Biochemist: The target is a bacterial HAD-IB family phosphatase.

Target sequence: MNAYDFDKTIFAKDSTVQFYLWCLKRWPKIARRWPAVLLAALKLALRRTDKTGFKGVFLRFLRDVPEPRKEIERFWDANMPRIRKWYLAQRRPDDVVVTASPVCIVRPACERLGIRHVLGSPVDVRTGDYHGVNCHGAEKARVFRAAFPGARVERFYSDSISDAPMASLADEAFFVKGERIEEWPRGR

Starting 89-residue minibinder: DKDEKLRKLYPKIMKKFAKLALKLFNSPDGDDNDDVIKLILKMLKDMRKVVDVLDGDDDVDDDDDDDDDDDDDDDDDDDDDDDDDDEED

The predicted pose of the binder on its target:
Amino acid sequence: MNAYDFDKTIFAKDSTVQFYLWCLKRWPKIARRWPAVLLAALKLALRRTDKTGFKGVFLRFLRDVPEPRKEIERFWDANMPRIRKWYLAQRRPDDVVVTASPVCIVRPACERLGIRHVLGSPVDVRTGDYHGVNCHGAEKARVFRAAFPGARVERFYSDSISDAPMASLADEAFFVKGERIEEWPRGR
Amino acid sequence: DKDEKLRKLYPKIMKKFAKLALKLFNSPDGDDNDDVIKLILKMLKDMRKVVDVLDGDDDVDDDDDDDDDDDDDDDDDDDDDDDDDDEED
Repeated sequence: MNAYDFDKTIFAKDSTVQFYLWCLKRWPKIARRWPAVLLAALKLALRRTDKTGFKGVFLRFLRDVPEPRKEIERFWDANMPRIRKWYLAQRRPDDVVVTASPVCIVRPACERLGIRHVLGSPVDVRTGDYHGVNCHGAEKARVFRAAFPGARVERFYSDSISDAPMASLADEAFFVKGERIEEWPRGR
Repeated sequence: DKDEKLRKLYPKIMKKFAKLALKLFNSPDGDDNDDVIKLILKMLKDMRKVVDVLDGDDDVDDDDDDDDDDDDDDDDDDDDDDDDDDEED
């Protein structure tokens, strides 16, 4: 099976950030949470919280979206043109996406692409709360091995060196820069 | 008037929050915190501008020196830069 990061790999942008901007434009009251987001960002920069803690505060904007599942569907109706052409040309029925973004945001895009296997951050779409840990770096590899024990990763694609743990599972790993696909950087 | 000033400020602040989130989502642990802290300080300045507009005593200038943070050496892959500052829309 082939494994893919989603954001800035299959999708041209970061889906969480793009959905956040989408919602901010439609419900400006979300801006009332900006001071809390800035405080959480400062705490992260001072090492008083971790990425899960920061992302948890950031994702609370979902509480201000009246029908978040429906709004995510509307978001993807408008944003499927930003799926990379190279992915469309090579997609396979057994592809797996492993993402740091909330599964609830990414899965509706993957369903439109025929991708059945989506692993990612376990976030409640109504509250923004995590019911697990942020699916980043080594956590991606752990979650993949748990979901597909003994499965071989033929090829892995990502835009970020932080995915080195997933890259190490693959027979071949590739570094993605938009529509350009390169070999994974050696020693990383 | 207030609505027009907020309409101009809001997209700029939204972009900074998007930039902040991208930096924090993708940064390795133990990375440089100085850029993040500088961005947070600029964003606190923006929050003060919003408060000043809402109070109705707005000698707030539309401060444009915030675009010195457009160094694009990260992989923002802006092959579709759809967010031209649409202050007209």

Where is the site?

Structural biologist: On a largely hydrophobic, helical surface running from target T16 to F58. The binder covers it with two helices and trails an acidic tail. Every structure and binding outcome here is computed, not measured.

Biochemist: The first step is L20→V, I40→V and D80→F. Binder L20 touches target A41, I40 touches L38, A41 and L42, and D80 forms salt bridges with K13 and R82. Should I expect binding to change?

Structural biologist: Yes, it is predicted to be far worse, with no reliable pose. Shorter side chains may underfill the surface around target A41, though the salt bridges go too.

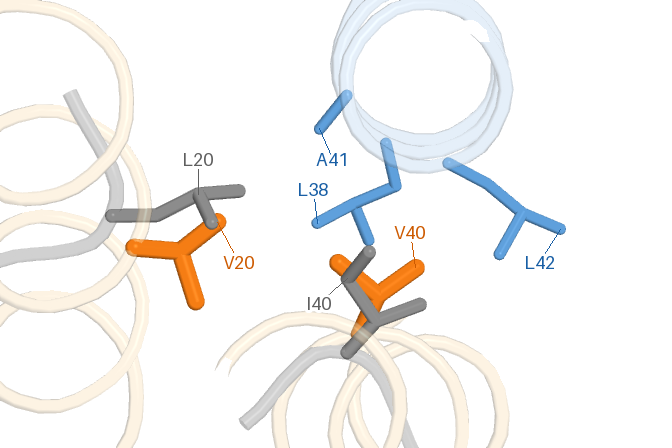
Binder I40→V and L20→V by target L38, A41 and L42, with old side chains gray, new ones orange and target residues blue. In every panel, a dashed line is a polar contact in that particular model; the text follows the consensus of the predictions, so the two can differ.

Biochemist: Next come F17→V, F25→M and N33→A. Binder F17 contacts target W34, V37 and L38; F25 contacts T16, V17, F54, K55 and F58; N33 hydrogen-bonds to the A45 backbone. What is the consequence?

Structural biologist: Modelled binding becomes much weaker, and the pose is uncertain. Two rings and a hydrogen bond disappear together, so none can be singled out.

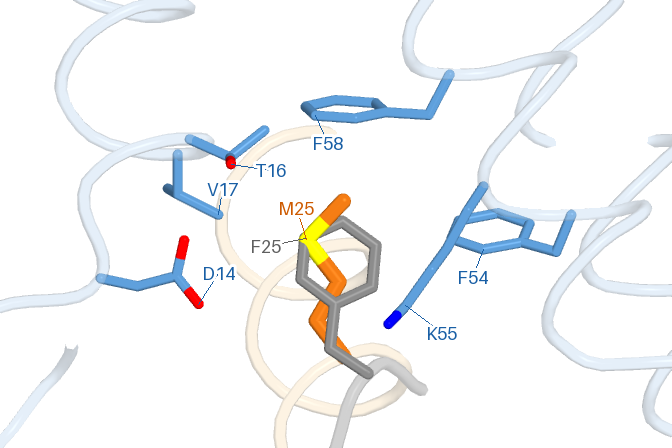
Binder F25→M among target T16, V17, F54, K55 and F58.

Biochemist: Now F17→V comes with V50→M and D79→E. Binder V50 has no steady contact, and D79 grazes target R84. Tell me whether affinity rises or falls.

Structural biologist: Predicted affinity rises, and this becomes the working design. The binder shifts: V17 meets target Y20 and W34, M50 and M43 reach W34, and Y10 trades L24 and P28 for A31. E79 holds no contact. Repacking around the target's tryptophan may explain the gain, and F17's ring appears dispensable.

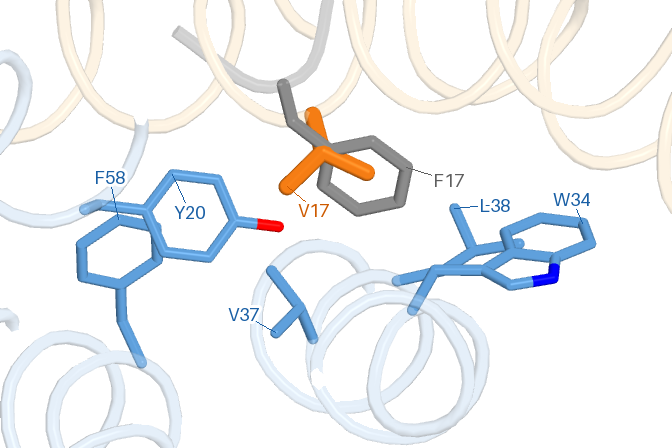
Binder F17→V beside target Y20, W34, V37 and L38.

Biochemist: Take D29→G, N33→P and D78→E. Binder D29 and D78 brush target K51 and K13 respectively, while N33 currently has no steady partner. Is this deleterious?

Structural biologist: Yes, severely in the prediction, which finds no dependable pose. Such faint contacts don't explain it; glycine and proline may reshape the loop between the binder's helices.

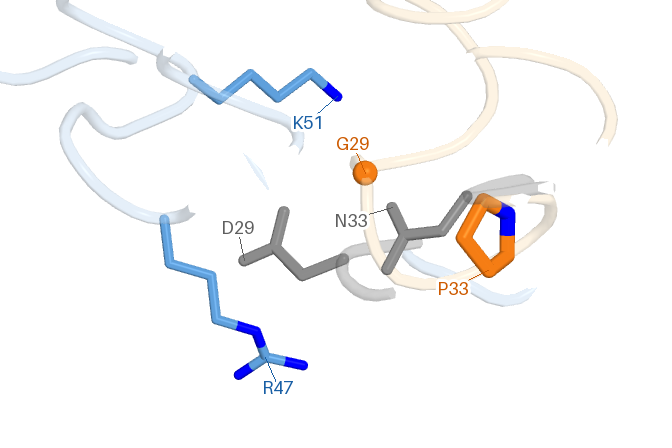
Binder D29→G and N33→P near target R47 and K51.

Biochemist: Do N26→L, D80→A and D83→N reduce affinity? Binder N26 only skims target K8, and neither aspartate has a stable contact.

Structural biologist: Yes, computed affinity seems to drop sharply, with no trustworthy pose. The contacts offer no clear reason.

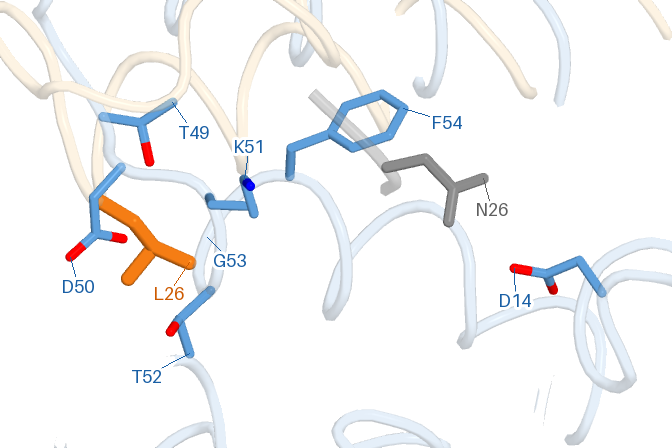
Binder N26→L, overlaid on the earlier pose, near target D14, K51 and F54.

Biochemist: Imagine the working design with Y10→H, V17→P and L22→A. Binder Y10 touches target A31, V17 touches Y20 and W34, and L22 touches D14 and V17. How would affinity compare?

Structural biologist: Predicted affinity is comparable, so the working design stays. In a shifted pose, binder H10 loses contact, P17 meets target W34 and V37, and A22 keeps V17. New contacts from the binder's N-terminus to target P28 and R32 may offset the losses.

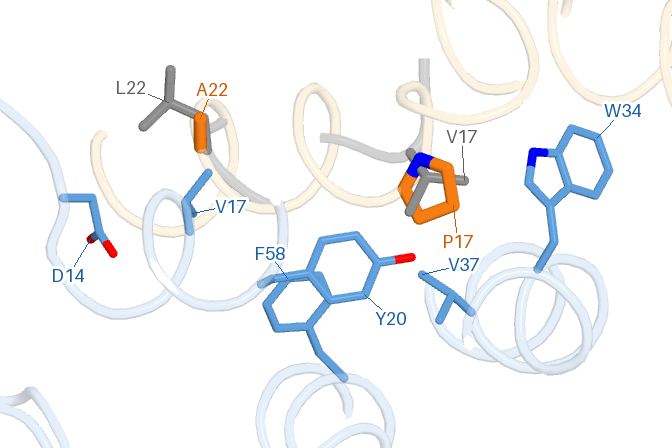
Binder V17→P and L22→A by target D14, V17, Y20, W34 and V37.

Biochemist: Consider Y10→F, S27→E and M43→I. Binder Y10 rests on target A31, S27 makes a backbone hydrogen bond with K51, and M43 contacts W34 and L38. Should I expect binding to stay intact or change?

Structural biologist: It changes for the better in the model, and all three carry forward. The pose shifts, with binder F10 against target L24, P28, A31 and W34, and M14 gaining L21 and K25. I43 keeps L38, while E27 hardly reaches K51. Shedding the hydroxyl plausibly suits the ring to this nonpolar patch, though that substitution isn't isolated.

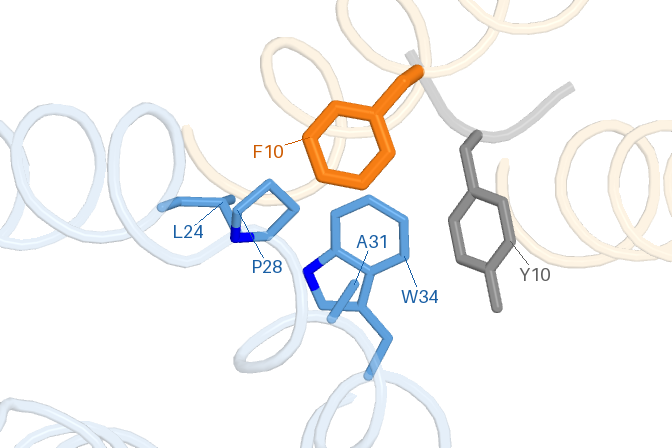
Binder Y10→F among target L24, P28, A31 and W34.

Biochemist: What follows from F10→W, L20→V and L24→F? Binder F10 occupies that patch, L20 touches target A41, and binder L24 touches A41, L44 and F54.

Structural biologist: Predicted binding becomes far weaker, without a settled pose. Larger rings may crowd the interface, but L20→V also appeared in an earlier large loss.

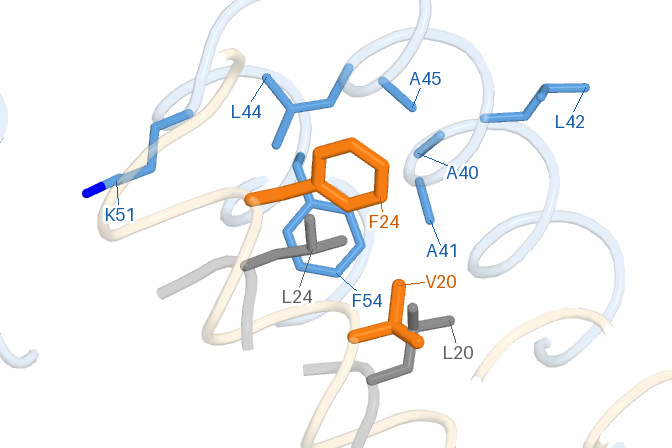
Binder L24→F and L20→V, overlaid on the earlier pose, by target A41, L44 and F54.

Biochemist: Tell me whether I13→S, A21→L and E27→Q gain or lose affinity. Binder I13 lies on target W34, A21 lies on F58, and E27 grazes K51.

Structural biologist: The variant loses predicted affinity and is set aside. Binder S13 still touches target W34, L21 reaches V17, Y20, F54 and F58, and Q27 regains the backbone bond to K51, but L20 leaves A41. Serine is probably a poor cover for tryptophan, and leucine may wedge the helix outward.

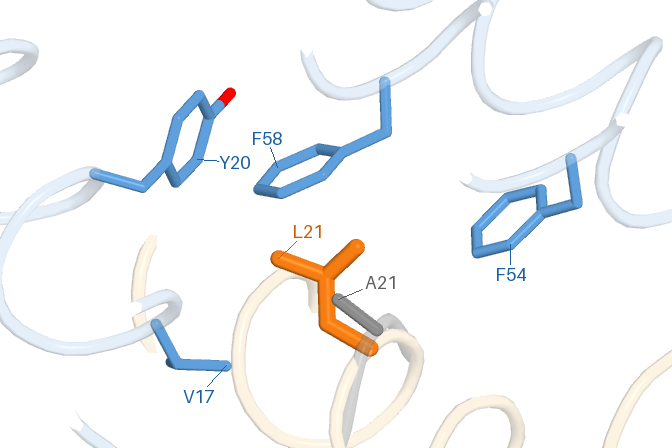
Binder A21→L among target V17, Y20, F54 and F58.

Biochemist: Are M14→R, A21→V and E27→G deleterious? Binder M14 contacts target L21, L24, K25 and W34; A21 and E27 sit as before.

Structural biologist: No, they are predicted to be about neutral, and the working design stands. Binder R14 keeps all but target K25, presumably because arginine's long stem can pack like methionine. V21 touches V17, F54 and F58, G27 makes the backbone bond to K51, and binder D76 pairs with K13.

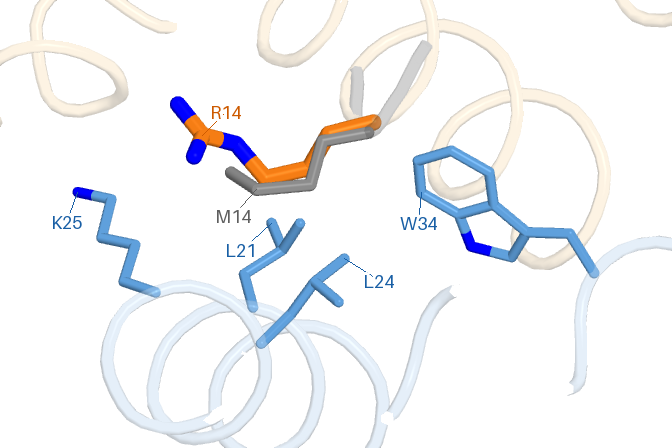
Binder M14→R beside target L21, L24, K25 and W34.

Biochemist: Do I13→F, A18→G and D83→E reduce affinity? Binder I13 touches target W34, A18 touches L21, and D83 has no regular partner.

Structural biologist: Yes, modelled affinity seems to fall steeply, and no pose is convincing. Phenylalanine may fit badly against the tryptophan, while glycine removes a packing methyl and could loosen the helix.

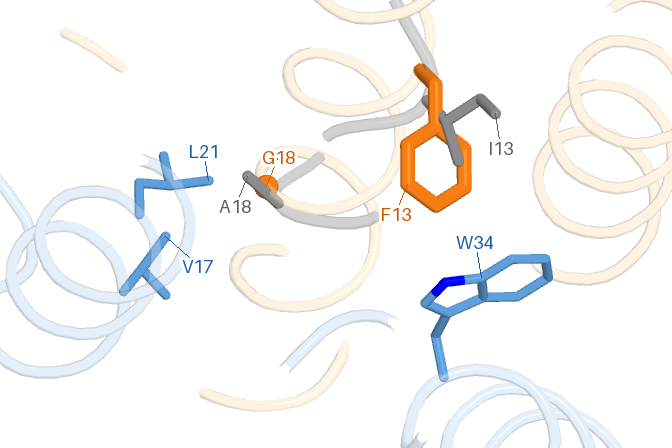
Binder A18→G and I13→F by target V17, L21 and W34.

Biochemist: Imagine F25→Y, L44→G and D74→A. Binder F25 sits among target T16, V17, F54, K55 and F58, binder L44 touches L38, and D74 is unengaged. How would that compare?

Structural biologist: Expected affinity is much lower, with no clear placement. The added hydroxyl may not suit that pocket, or glycine may destabilize the second helix.

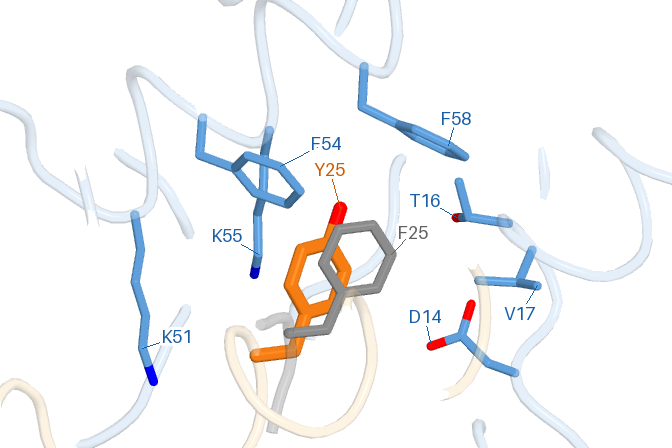
Binder F25→Y among target T16, V17, F54, K55 and F58.

Biochemist: Should I expect E27→D, N33→S and D74→E to change binding? Binder E27 skims target K51, N33 again hydrogen-bonds to the A45 backbone, and D74 has no partner.

Structural biologist: Yes, much for the worse in the prediction, leaving the pose unresolved. Position 27 has accepted varied residues, so I suspect N33→S: serine may be too short to cap the target's helix.

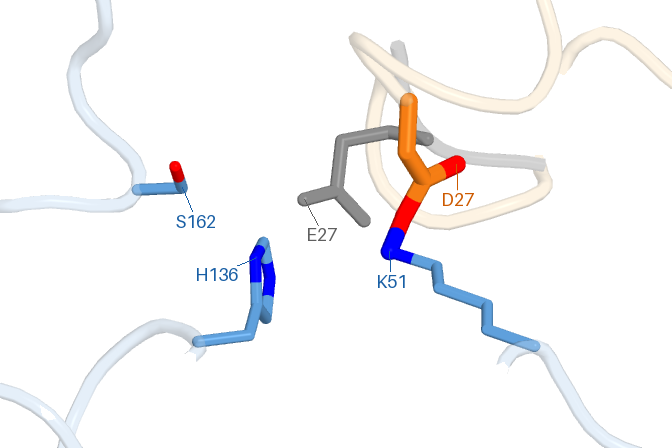
Binder E27→D near target K51, H136 and S162.

Biochemist: What do V17→R, N33→Y and D74→R do? Binder V17 contacts target Y20 and W34, N33 holds A45, and D74 is free.

Structural biologist: Computed binding becomes far weaker, with no credible pose. Arginine would bring charge into a hydrophobic spot, and tyrosine may not fit the loop as asparagine does.

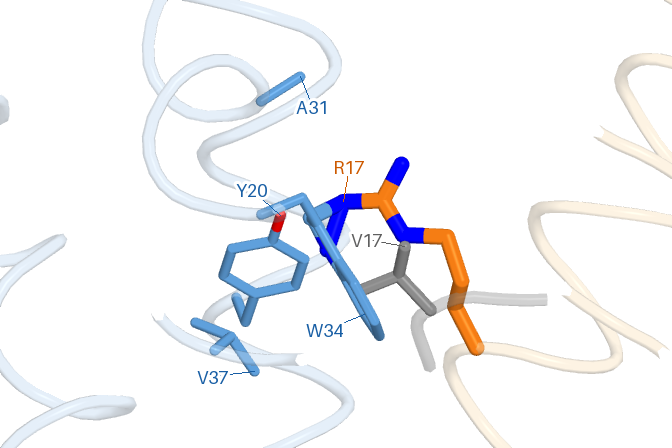
Binder V17→R by target Y20, A31, W34 and V37.

Biochemist: Tell me how affinity moves with I13→A, D80→S and D83→F. Binder I13 covers target W34; neither aspartate makes a lasting contact.

Structural biologist: Predicted affinity falls greatly. The pose shifts, and binder A13 and S80 make no steady contact. F83 settles on target L21 and L24, while F10 loses L24, P28 and W34. The tail's new ring may compete with F10, just as alanine uncovers the tryptophan.

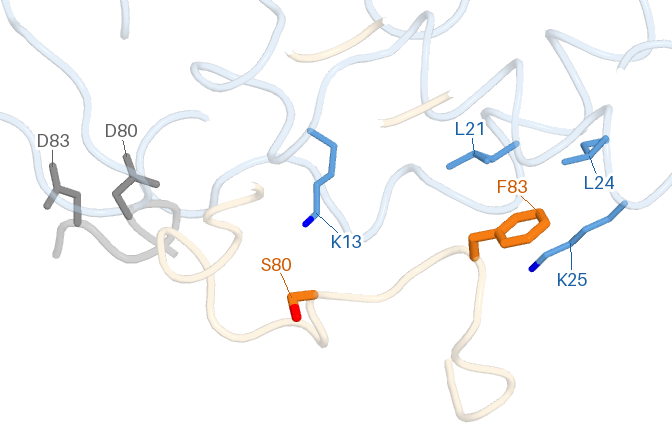
Binder D83→F and D80→S, with the old binder overlaid on the new pose, near target K13, L21, L24 and K25.

Biochemist: Are L20→M, F25→V and D77→R deleterious? Binder L20 touches target A41, F25 fills its pocket by F54 and F58, and D77 pairs with K13.

Structural biologist: Yes, strongly so in the model, which yields no secure pose. Valine probably underfills the pocket, and arginine would turn attraction to target K13 into repulsion.

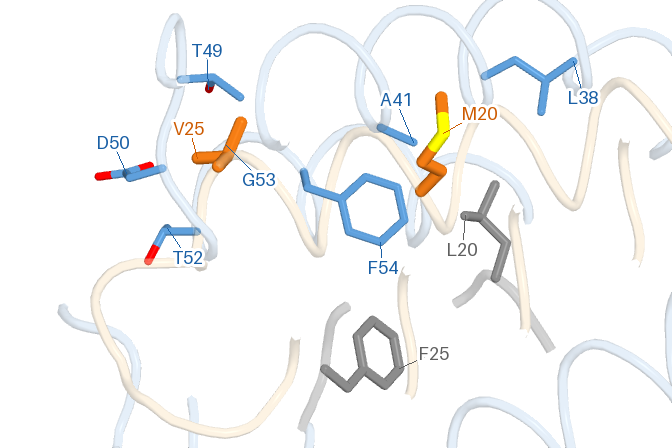
Binder F25→V and L20→M, overlaid on the earlier pose, by target L38, A41 and F54.

Biochemist: Which design is best overall?

Structural biologist: The one carrying Y10→F, F17→V, S27→E, M43→I, V50→M and D79→E. Its predicted binding is far better than the start's, and its interface is confidently modelled.

Final sequence: DKDEKLRKLFPKIMKKVAKLALKLFNEPDGDDNDDVIKLILKILKDMRKMVDVLDGDDDVDDDDDDDDDDDDDDDDDDEDDDDDDDEED

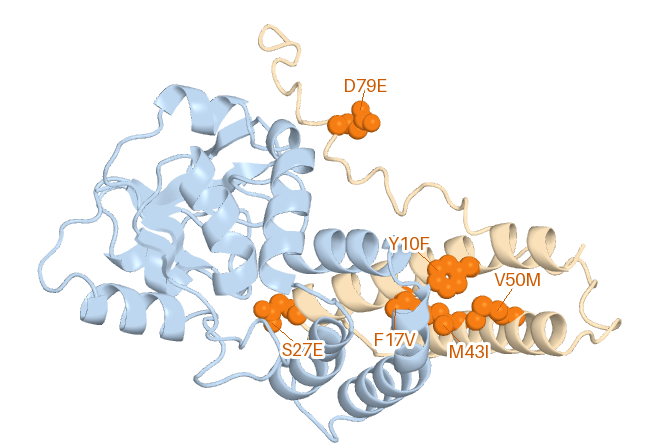
The final complex, target pale blue and binder pale orange, with side chains that differ from the start as orange spheres.

Biochemist: So what does this target want from a binder?

Structural biologist: The predictions favor hydrophobic packing around target W34, from binder F10, I13, M14, a compact residue at 17, and M47. Binder F25 fills the pocket by target F54 and F58, with alanine or valine at 21 nearby. Binder L20, L24 and I40 cover target A41, and I40, I43 and L44 cover L38. Binder N33 supplies a hydrogen bond to the target's A45 backbone, while D77 and D78 pair with target K13 and R84.

Positions 14 and 27 look more forgiving. The predictions argue against replacing binder I13, L20, F25 or N33, putting glycine in the helices, or adding aromatics or positive charge to the tail. Since substitutions always come in threes, each of those cautions is an inference.